Student: The target is the HicB-like antitoxin of toxin-antitoxin system domain-containing protein, from Bacteria candidate phyla.

Target sequence: MPVKRTYVILSYFAVFDPIPTGGYNVTFPDFPGCVTFGRNFEDAKKKAKEVLGLWLEELRLTKEQIPQGSRRPIIDEVQVLVSQR

Starting minibinder: SEREEFVAALERVLDEADGLSTEELVARIDAVFARYPDVGADYRAPAQELKDYLPKKGPRRLVKFMRAILR

Predicted starting complex, target first:
């Protein structure tokens, strides 16, 4: 009998942190330790998807808990006055 | 290119990781980064994060996710 494949779309935030060479370090707030690097933004987006997929598959194979839902971090700007003297 | 040499050298370490302890594997990864200080710098931060997080999971996961960085 053929095995039916079932797919679920899971959504999580990725953080793309630019580096001086024009690439990006990629991290995931919901997955401490799940990281990668892309040489440009398009490469980083592709690798983000690939590495998160690998991480989720690893969690399933080892029967570790997958974080439920995506955390929605608030990223905001904080301004401070500092002395220039 | 120097990047291709770095990637190849690091992949050889990963390919030869069977039977290594996590500490032995980390030391060999670090040696590759030491040989390629400029091109390796692009990979250093994510590689360090893996080395910090994954040692308690054993060398297999470190090998797996280090390869993913190099792709």
């Amino acid at each position: 009998m053929p095995v039916k494949r079932t797919y679920v779309i899971l959504s999580y935030f990725a953080v793309f942190d630019p580096i001086p060479t024009g690439g990006y370090n990629v991290t995931f707030p919901d997955f401490p330790g799940c990281v990668t690097f892309g040489r440009n933004f398009e490469d980083a987006k592709k690798k983000a998807k690939e590495v998160l997929g690998l991480w989720l598959e690893e969690l399933r194979l080892t029967k570790e808990q997958i974080p439920q839902g995506s955390r929605r971090p608030i990223i905001d700007e904080v301004q401070v006055l500092v002395s220039q003297r | 290119s120097e990047r291709e040499e770095f990637v190849a050298a690091l992949e050889r370490v990963l390919d030869e990781a069977d039977g290594l302890s996590t500490e032995e594997l980390v030391a060999r990864i670090d040696a590759v980064f030491a040989r390629y200080p400029d091109v390796g710098a692009d990979y250093r931060a994510p590689a360090q994060e893996l080395k910090d997080y994954l040692p308690k999971k054993g060398p297999r996961r470190l090998v797996k996710f280090m390869r993913a960085i190099l792709r």

Tutor: The structures are computed rather than measured, and so is each shift in binding, which reflects how a prediction model rates the variant's interface.

Student: What does L50A do in the binder's third helix?

Tutor: Predicted binding is far weaker than for the starting design, which stays the parent. Leu50 rests against the target's Val35, and with alanine there the model cannot place the binder with confidence. That leaves no new contacts to compare, but the likely lesson is that this hydrophobic spot needs more than a methyl group to cover it.

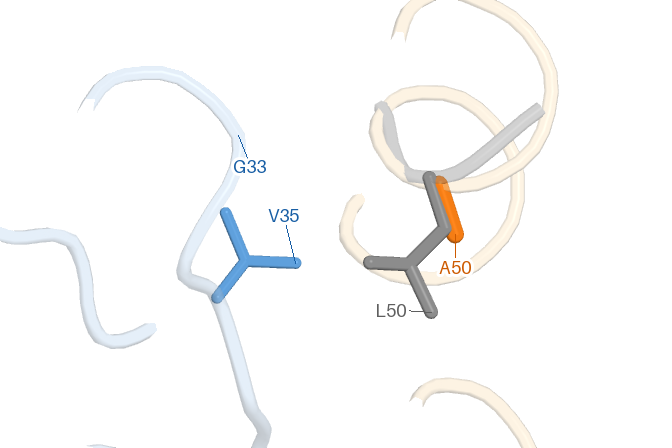
L50A laid onto the parent's pose, with the old side chain gray, the new one orange and target residues Gly33 and Val35 blue. Only one of the repeated predictions is pictured each time, with dashes for its possible hydrogen bonds; only those that persist from model to model count as bonds in the text.

Student: What about E49D, right next door?

Tutor: It scores below the parent and is dropped. The binder's Glu49 also lies against target Val35, and aspartate keeps both that contact and the charge. Being a methylene shorter, it may offer the valine less nonpolar surface, though the contacts themselves show no difference.

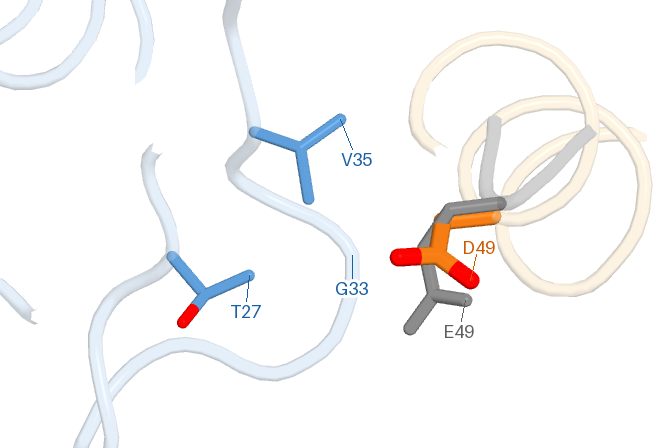
E49D beside target residues Thr27, Gly33 and Val35.

Student: How does K64M fare, in the fourth helix?

Tutor: This change is expected to reduce affinity, so the lysine stays. Lys64 does two jobs, leaning on the target's Leu54 and forming a salt bridge with its Glu58. Methionine touches both residues but has no charge, which suggests that nonpolar contact cannot replace the ion pair.

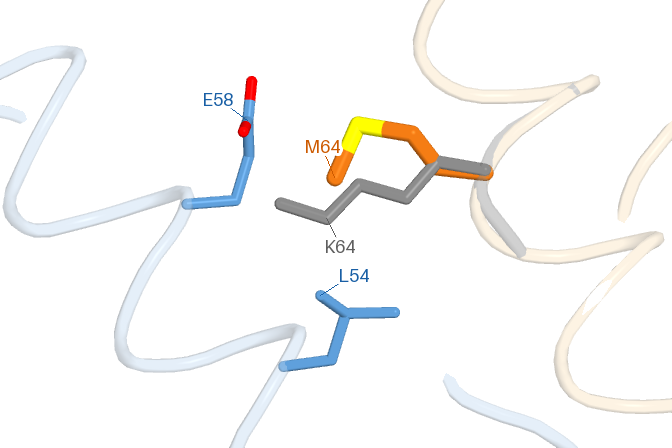
K64M with target residues Leu54 and Glu58.

Student: And I69L, further along that helix?

Tutor: Predicted binding is stronger, and this variant becomes the parent. Ile69 contacts target Thr36 and makes a backbone hydrogen bond with target Lys47. Leucine keeps both and also reaches the target's Phe37. The two side chains are the same size, but leucine branches further from the backbone, which probably helps it meet the aromatic ring.

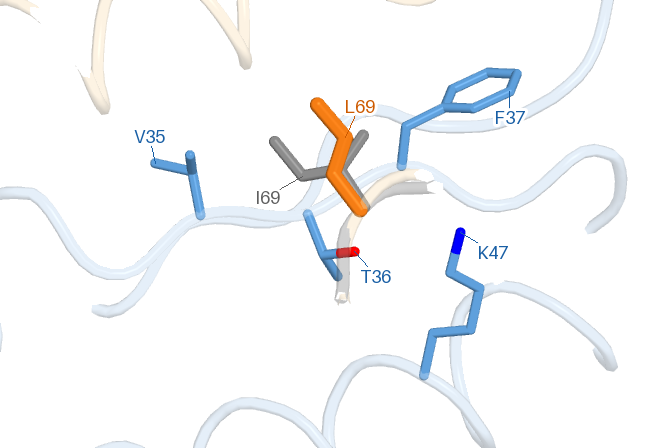
I69L among target residues Val35, Thr36, Phe37 and Lys47.

Student: What happens with A45R, in the third helix?

Tutor: It scores about level with the parent and is not adopted. Ala45 only grazes the target's Asn25, whereas arginine extends to a salt bridge with target Asp17. The cost of taking those charges out of water and ordering a long side chain may offset the gain.

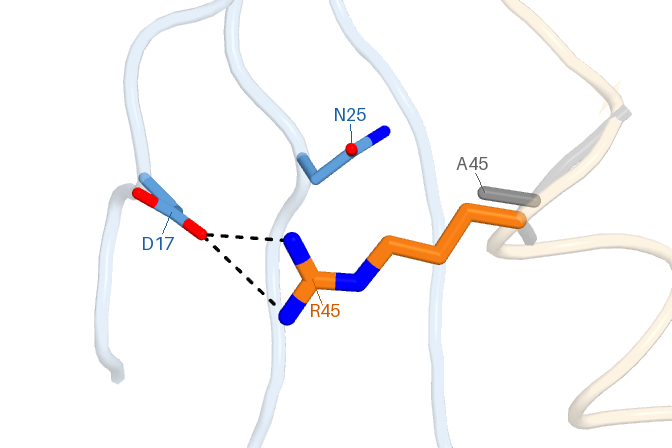
A45R near target residues Asp17 and Asn25.

Student: What does P46A do, one position along?

Tutor: It is expected to enhance affinity, so the parent now carries I69L+P46A. Pro46 sits against target Val35, while alanine contacts target Thr36 instead. Elsewhere, the binder's Phe65 loses touch with target Glu58. Proline lacks the amide hydrogen used in helical hydrogen bonding, so alanine may let the third helix settle more comfortably against the target's strand.

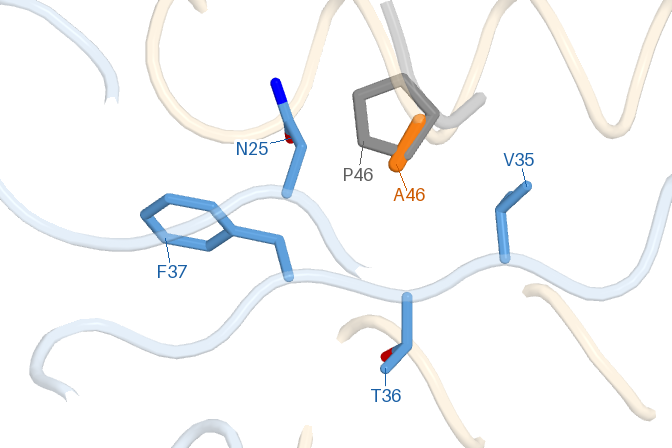
P46A with target residues Asn25, Val35, Thr36 and Phe37.

Student: How about K56P, later in the same helix?

Tutor: Predicted binding is essentially unchanged, and the parent keeps Lys56. Neither lysine nor proline has a lasting contact with the target here. Proline often disturbs a helix, but it seems to be tolerated at this position.

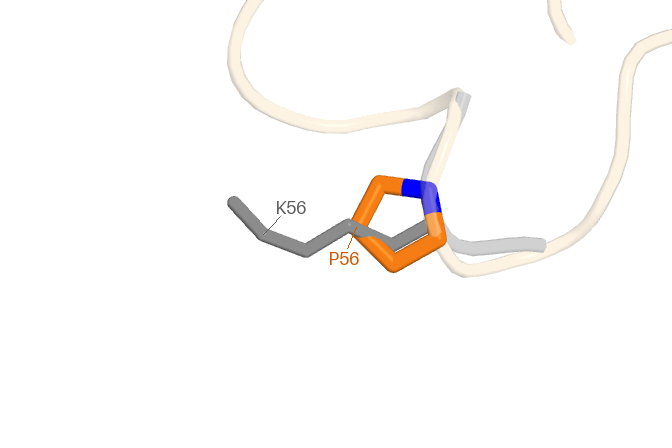
K56P, with no target residue near enough to draw.

Student: And T22V, in the second helix?

Tutor: The variant scores about the same as the parent, which stays in place. Valine replaces threonine's hydroxyl with a methyl group while keeping its branched shape, and neither residue engages the target consistently.

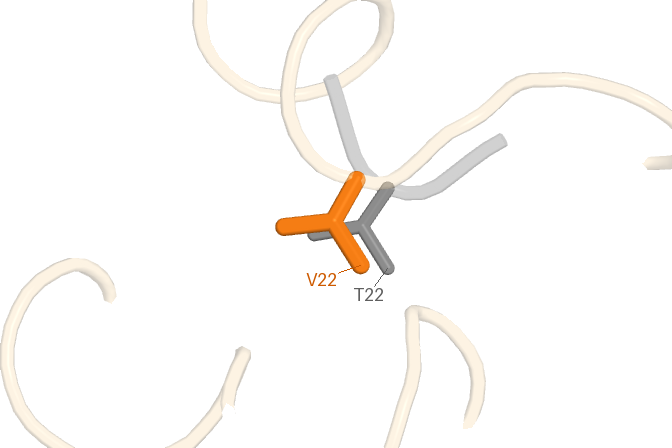
T22V, with no target residue within drawing range.

Student: What comes of A45M+E49L?

Tutor: Together they weaken predicted binding, and neither is kept. In the third helix, Met45 lies against target Asn25, which alanine hardly reaches, and Leu49 preserves the glutamate's contact with target Val35. The contacts do not explain the decline, and the blame cannot be assigned to either change. Making both positions more hydrophobic simply does not pay in this variant.

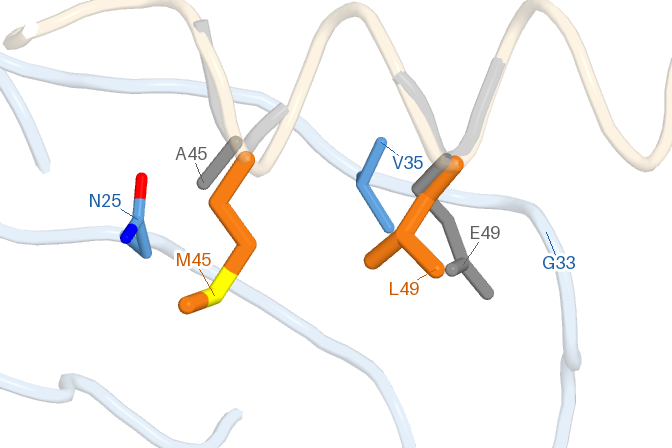
A45M+E49L beside target residues Asn25, Gly33 and Val35.

Student: What about R71Q, at the binder's C-terminus?

Tutor: No real shift in affinity is expected, so Arg71 remains. This loop residue only brushes target Lys47, and with glutamine there a backbone hydrogen bond to that lysine appears. A bond at a presumably mobile chain end may be worth little.

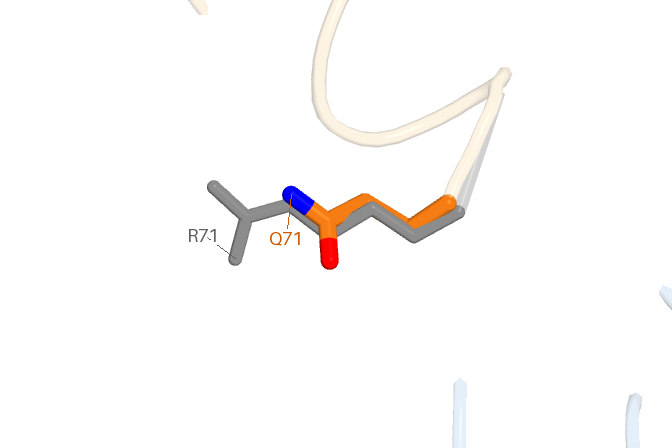
R71Q, shown without target residues because none is close enough.

Student: How does T22V+A45R turn out?

Tutor: It scores above the parent, and both changes join I69L+P46A. Val22 still has no stable contact with the target. Arg45 forms the salt bridge with target Asp17 and now also rests on target Asn25, where alanine makes only a glancing contact.

Each change was neutral alone, although A45R was tried before P46A was present. The arginine's fuller contact is a plausible source of the gain, but whether it depends on Ala46, Val22 or both is unresolved.

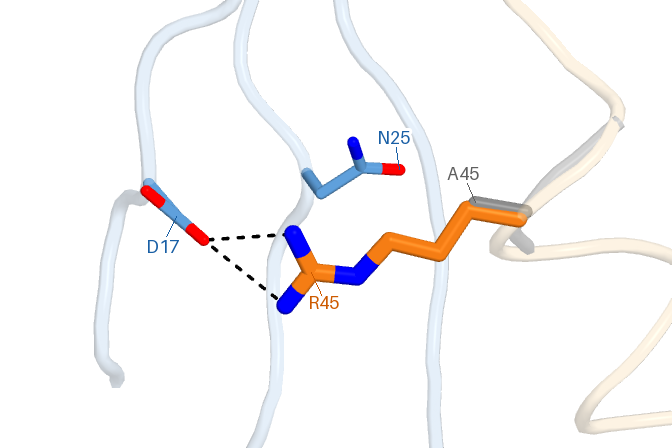
The A45R change with target residues Asp17 and Asn25.

Student: What does D42E do, early in the third helix?

Tutor: Predicted binding is weaker, and Asp42 is retained. The aspartate sits against the target's Ile19 and Phe37 and hydrogen bonds to its Thr21. Glutamate keeps all of this and presses against Thr21 as well, so no lost contact accounts for the result. Perhaps the shorter side chain makes the same hydrogen bond with less strain or less loss of freedom.

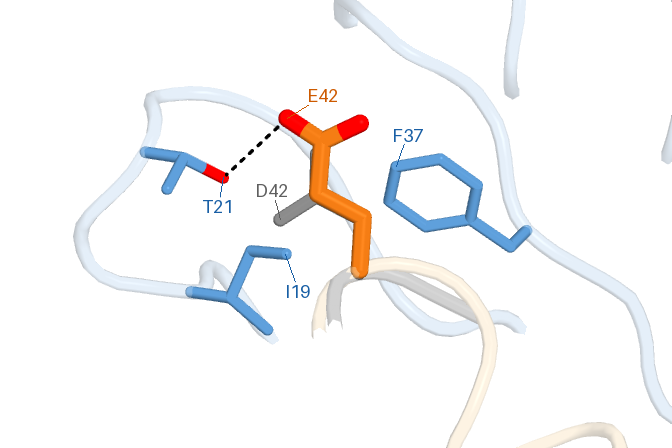
D42E among target residues Ile19, Thr21 and Phe37.

Student: Back in the fourth helix, what about K64F?

Tutor: This variant scores far below the parent and is discarded. Phenylalanine keeps the lysine's contact with target Leu54 but gives up the salt bridge to target Glu58. An added contact between the binder's Asp42 and target Thr21 does not compensate. Methionine also removed the charge and also lost ground, so the positive charge at position 64 probably matters, and a rigid ring may fit poorly besides.

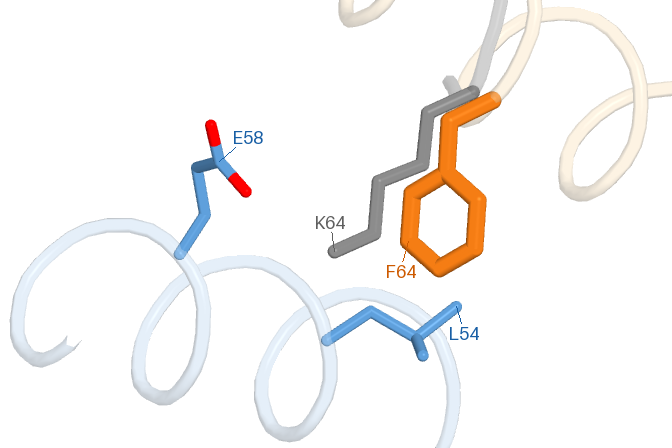
K64F next to target residues Leu54 and Glu58.

Student: And its neighbor, with F65M?

Tutor: It is expected to reduce affinity sharply, so the parent stands. Phe65 nestles against Val51, Leu54 and Trp55, a hydrophobic patch on a target helix. Methionine holds on to Val51 and Trp55 and picks up target Cys34, but loses Leu54.

The effects also spread. The binder's Arg61 loses its salt bridge to target Glu58 and its hydrogen bond to target Thr62, and the binder's Lys64 comes away from Leu54. The broad, rigid ring seems both to fill the patch and to position the residues around it.

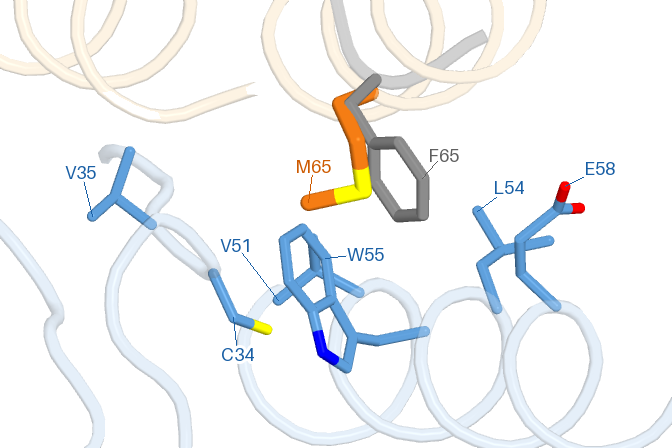
F65M with target residues Cys34, Val35, Val51, Leu54, Trp55 and Glu58.

Student: What is the result of R71T?

Tutor: Predicted binding stays about where it is, and the change is not carried forward. Like glutamine, threonine trades a faint contact with target Lys47 for a backbone hydrogen bond. Meanwhile the binder's Lys64 loses contact with target Leu54. Among the residues tried, the identity of the terminal side chain appears to matter little.

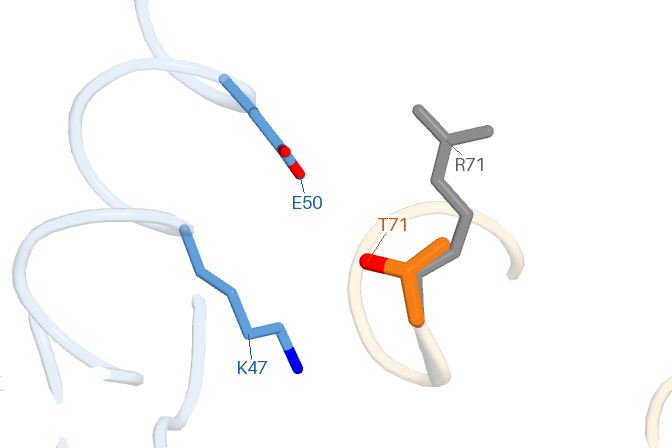
R71T near target residues Lys47 and Glu50.

Student: How does A68G fare, in the fourth helix?

Tutor: It scores below the parent, so the alanine stays. Ala68 lightly touches the target's Thr36, Lys47, Val51 and Leu54, while glycine skims only Thr36 and Lys47. The methyl group probably fills a small space beside the hydrophobic patch, and glycine's flexibility may also loosen the helix.

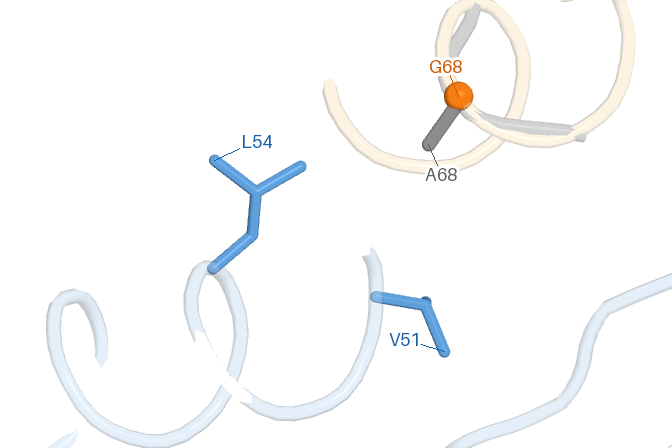
A68G with target residues Val51 and Leu54.

Student: What happens with F65H?

Tutor: Predicted binding is weaker, and the parent keeps Phe65. Histidine still meets target Trp55 and adds a hydrogen bond to target Glu58, but no longer covers the target's Val51 and Leu54. The binder's Arg60 also loses its salt bridge to Glu58, and its Arg61 loses the hydrogen bond to target Thr62 and the salt bridge to target Glu64. Taken with F65M, this suggests that the site wants a side chain that is both aromatic and hydrophobic.

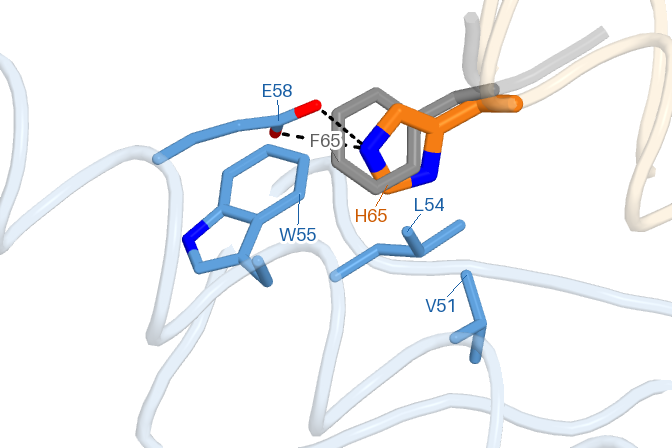
F65H among target residues Val51, Leu54, Trp55 and Glu58.

Student: And P55A, in the third helix?

Tutor: This change is expected to enhance affinity, and it is kept. Neither proline nor alanine at binder position 55 makes sustained contact with the target, so the effect is presumably indirect. Elsewhere, the binder's Phe65 regains contact with target Glu58, and its Arg71 gains a backbone hydrogen bond to target Lys47. A more regular third helix may help seat the fourth.

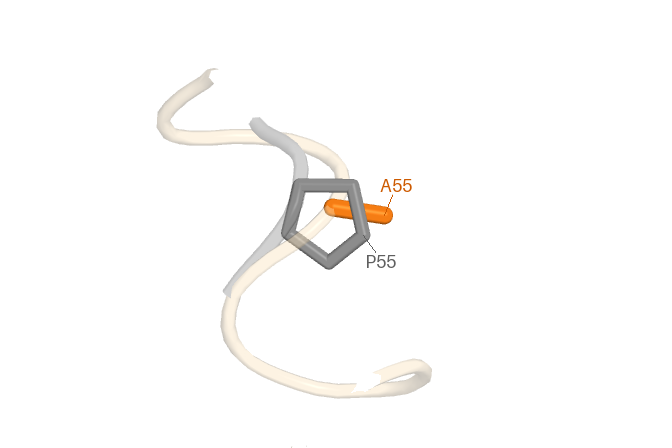
P55A, with no target residue close enough to show.

Student: Which design is best overall?

Tutor: It is the one carrying T22V+A45R+P46A+P55A+I69L. It scores far above the starting design, and its interface is predicted with confidence.

Final sequence: SEREEFVAALERVLDEADGLSVEELVARIDAVFARYPDVGADYRRAAQELKDYLAKKGPRRLVKFMRALLR

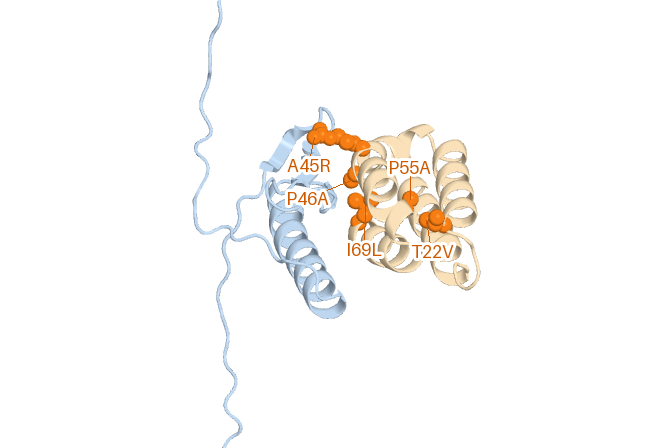
The whole final complex, with the target pale blue, the binder pale orange and the side chains that differ from the start as orange spheres.

Student: So what does this target want from a binder?

Tutor: The predictions favor a hydrophobic center supplied by the binder's third and fourth helices. They prefer leucine at 50 against target Val35, phenylalanine at 65 on the target's Val51, Leu54 and Trp55, alanine's methyl group at 68, and leucine at 69 reaching target Thr36 and Phe37. The binder's Tyr43 contacts target Phe37, and its Tyr53 and Leu54 contact target Trp55, though no variant tests them.

Around that center, the predictions favor polar side chains of the appropriate charge and length. The binder's Lys64 pairs with target Glu58, as do the untested Arg60 and Arg61. Aspartate is preferred to glutamate at 42, by target Thr21, while the reverse holds at 49, by target Val35. Arginine at 45 pairs with target Asp17, though its benefit appears only in a design that also has Val22 and Ala46. Alanine is favored over proline at 46 and 55, whereas the changes tried at 56 and 71 make little difference.

For stronger predicted binding, avoid shrinking the binder's Leu50 or Ala68, removing the charge at 64, replacing Phe65 with a flexible or polar side chain, or putting large nonpolar residues at 45 and 49 together.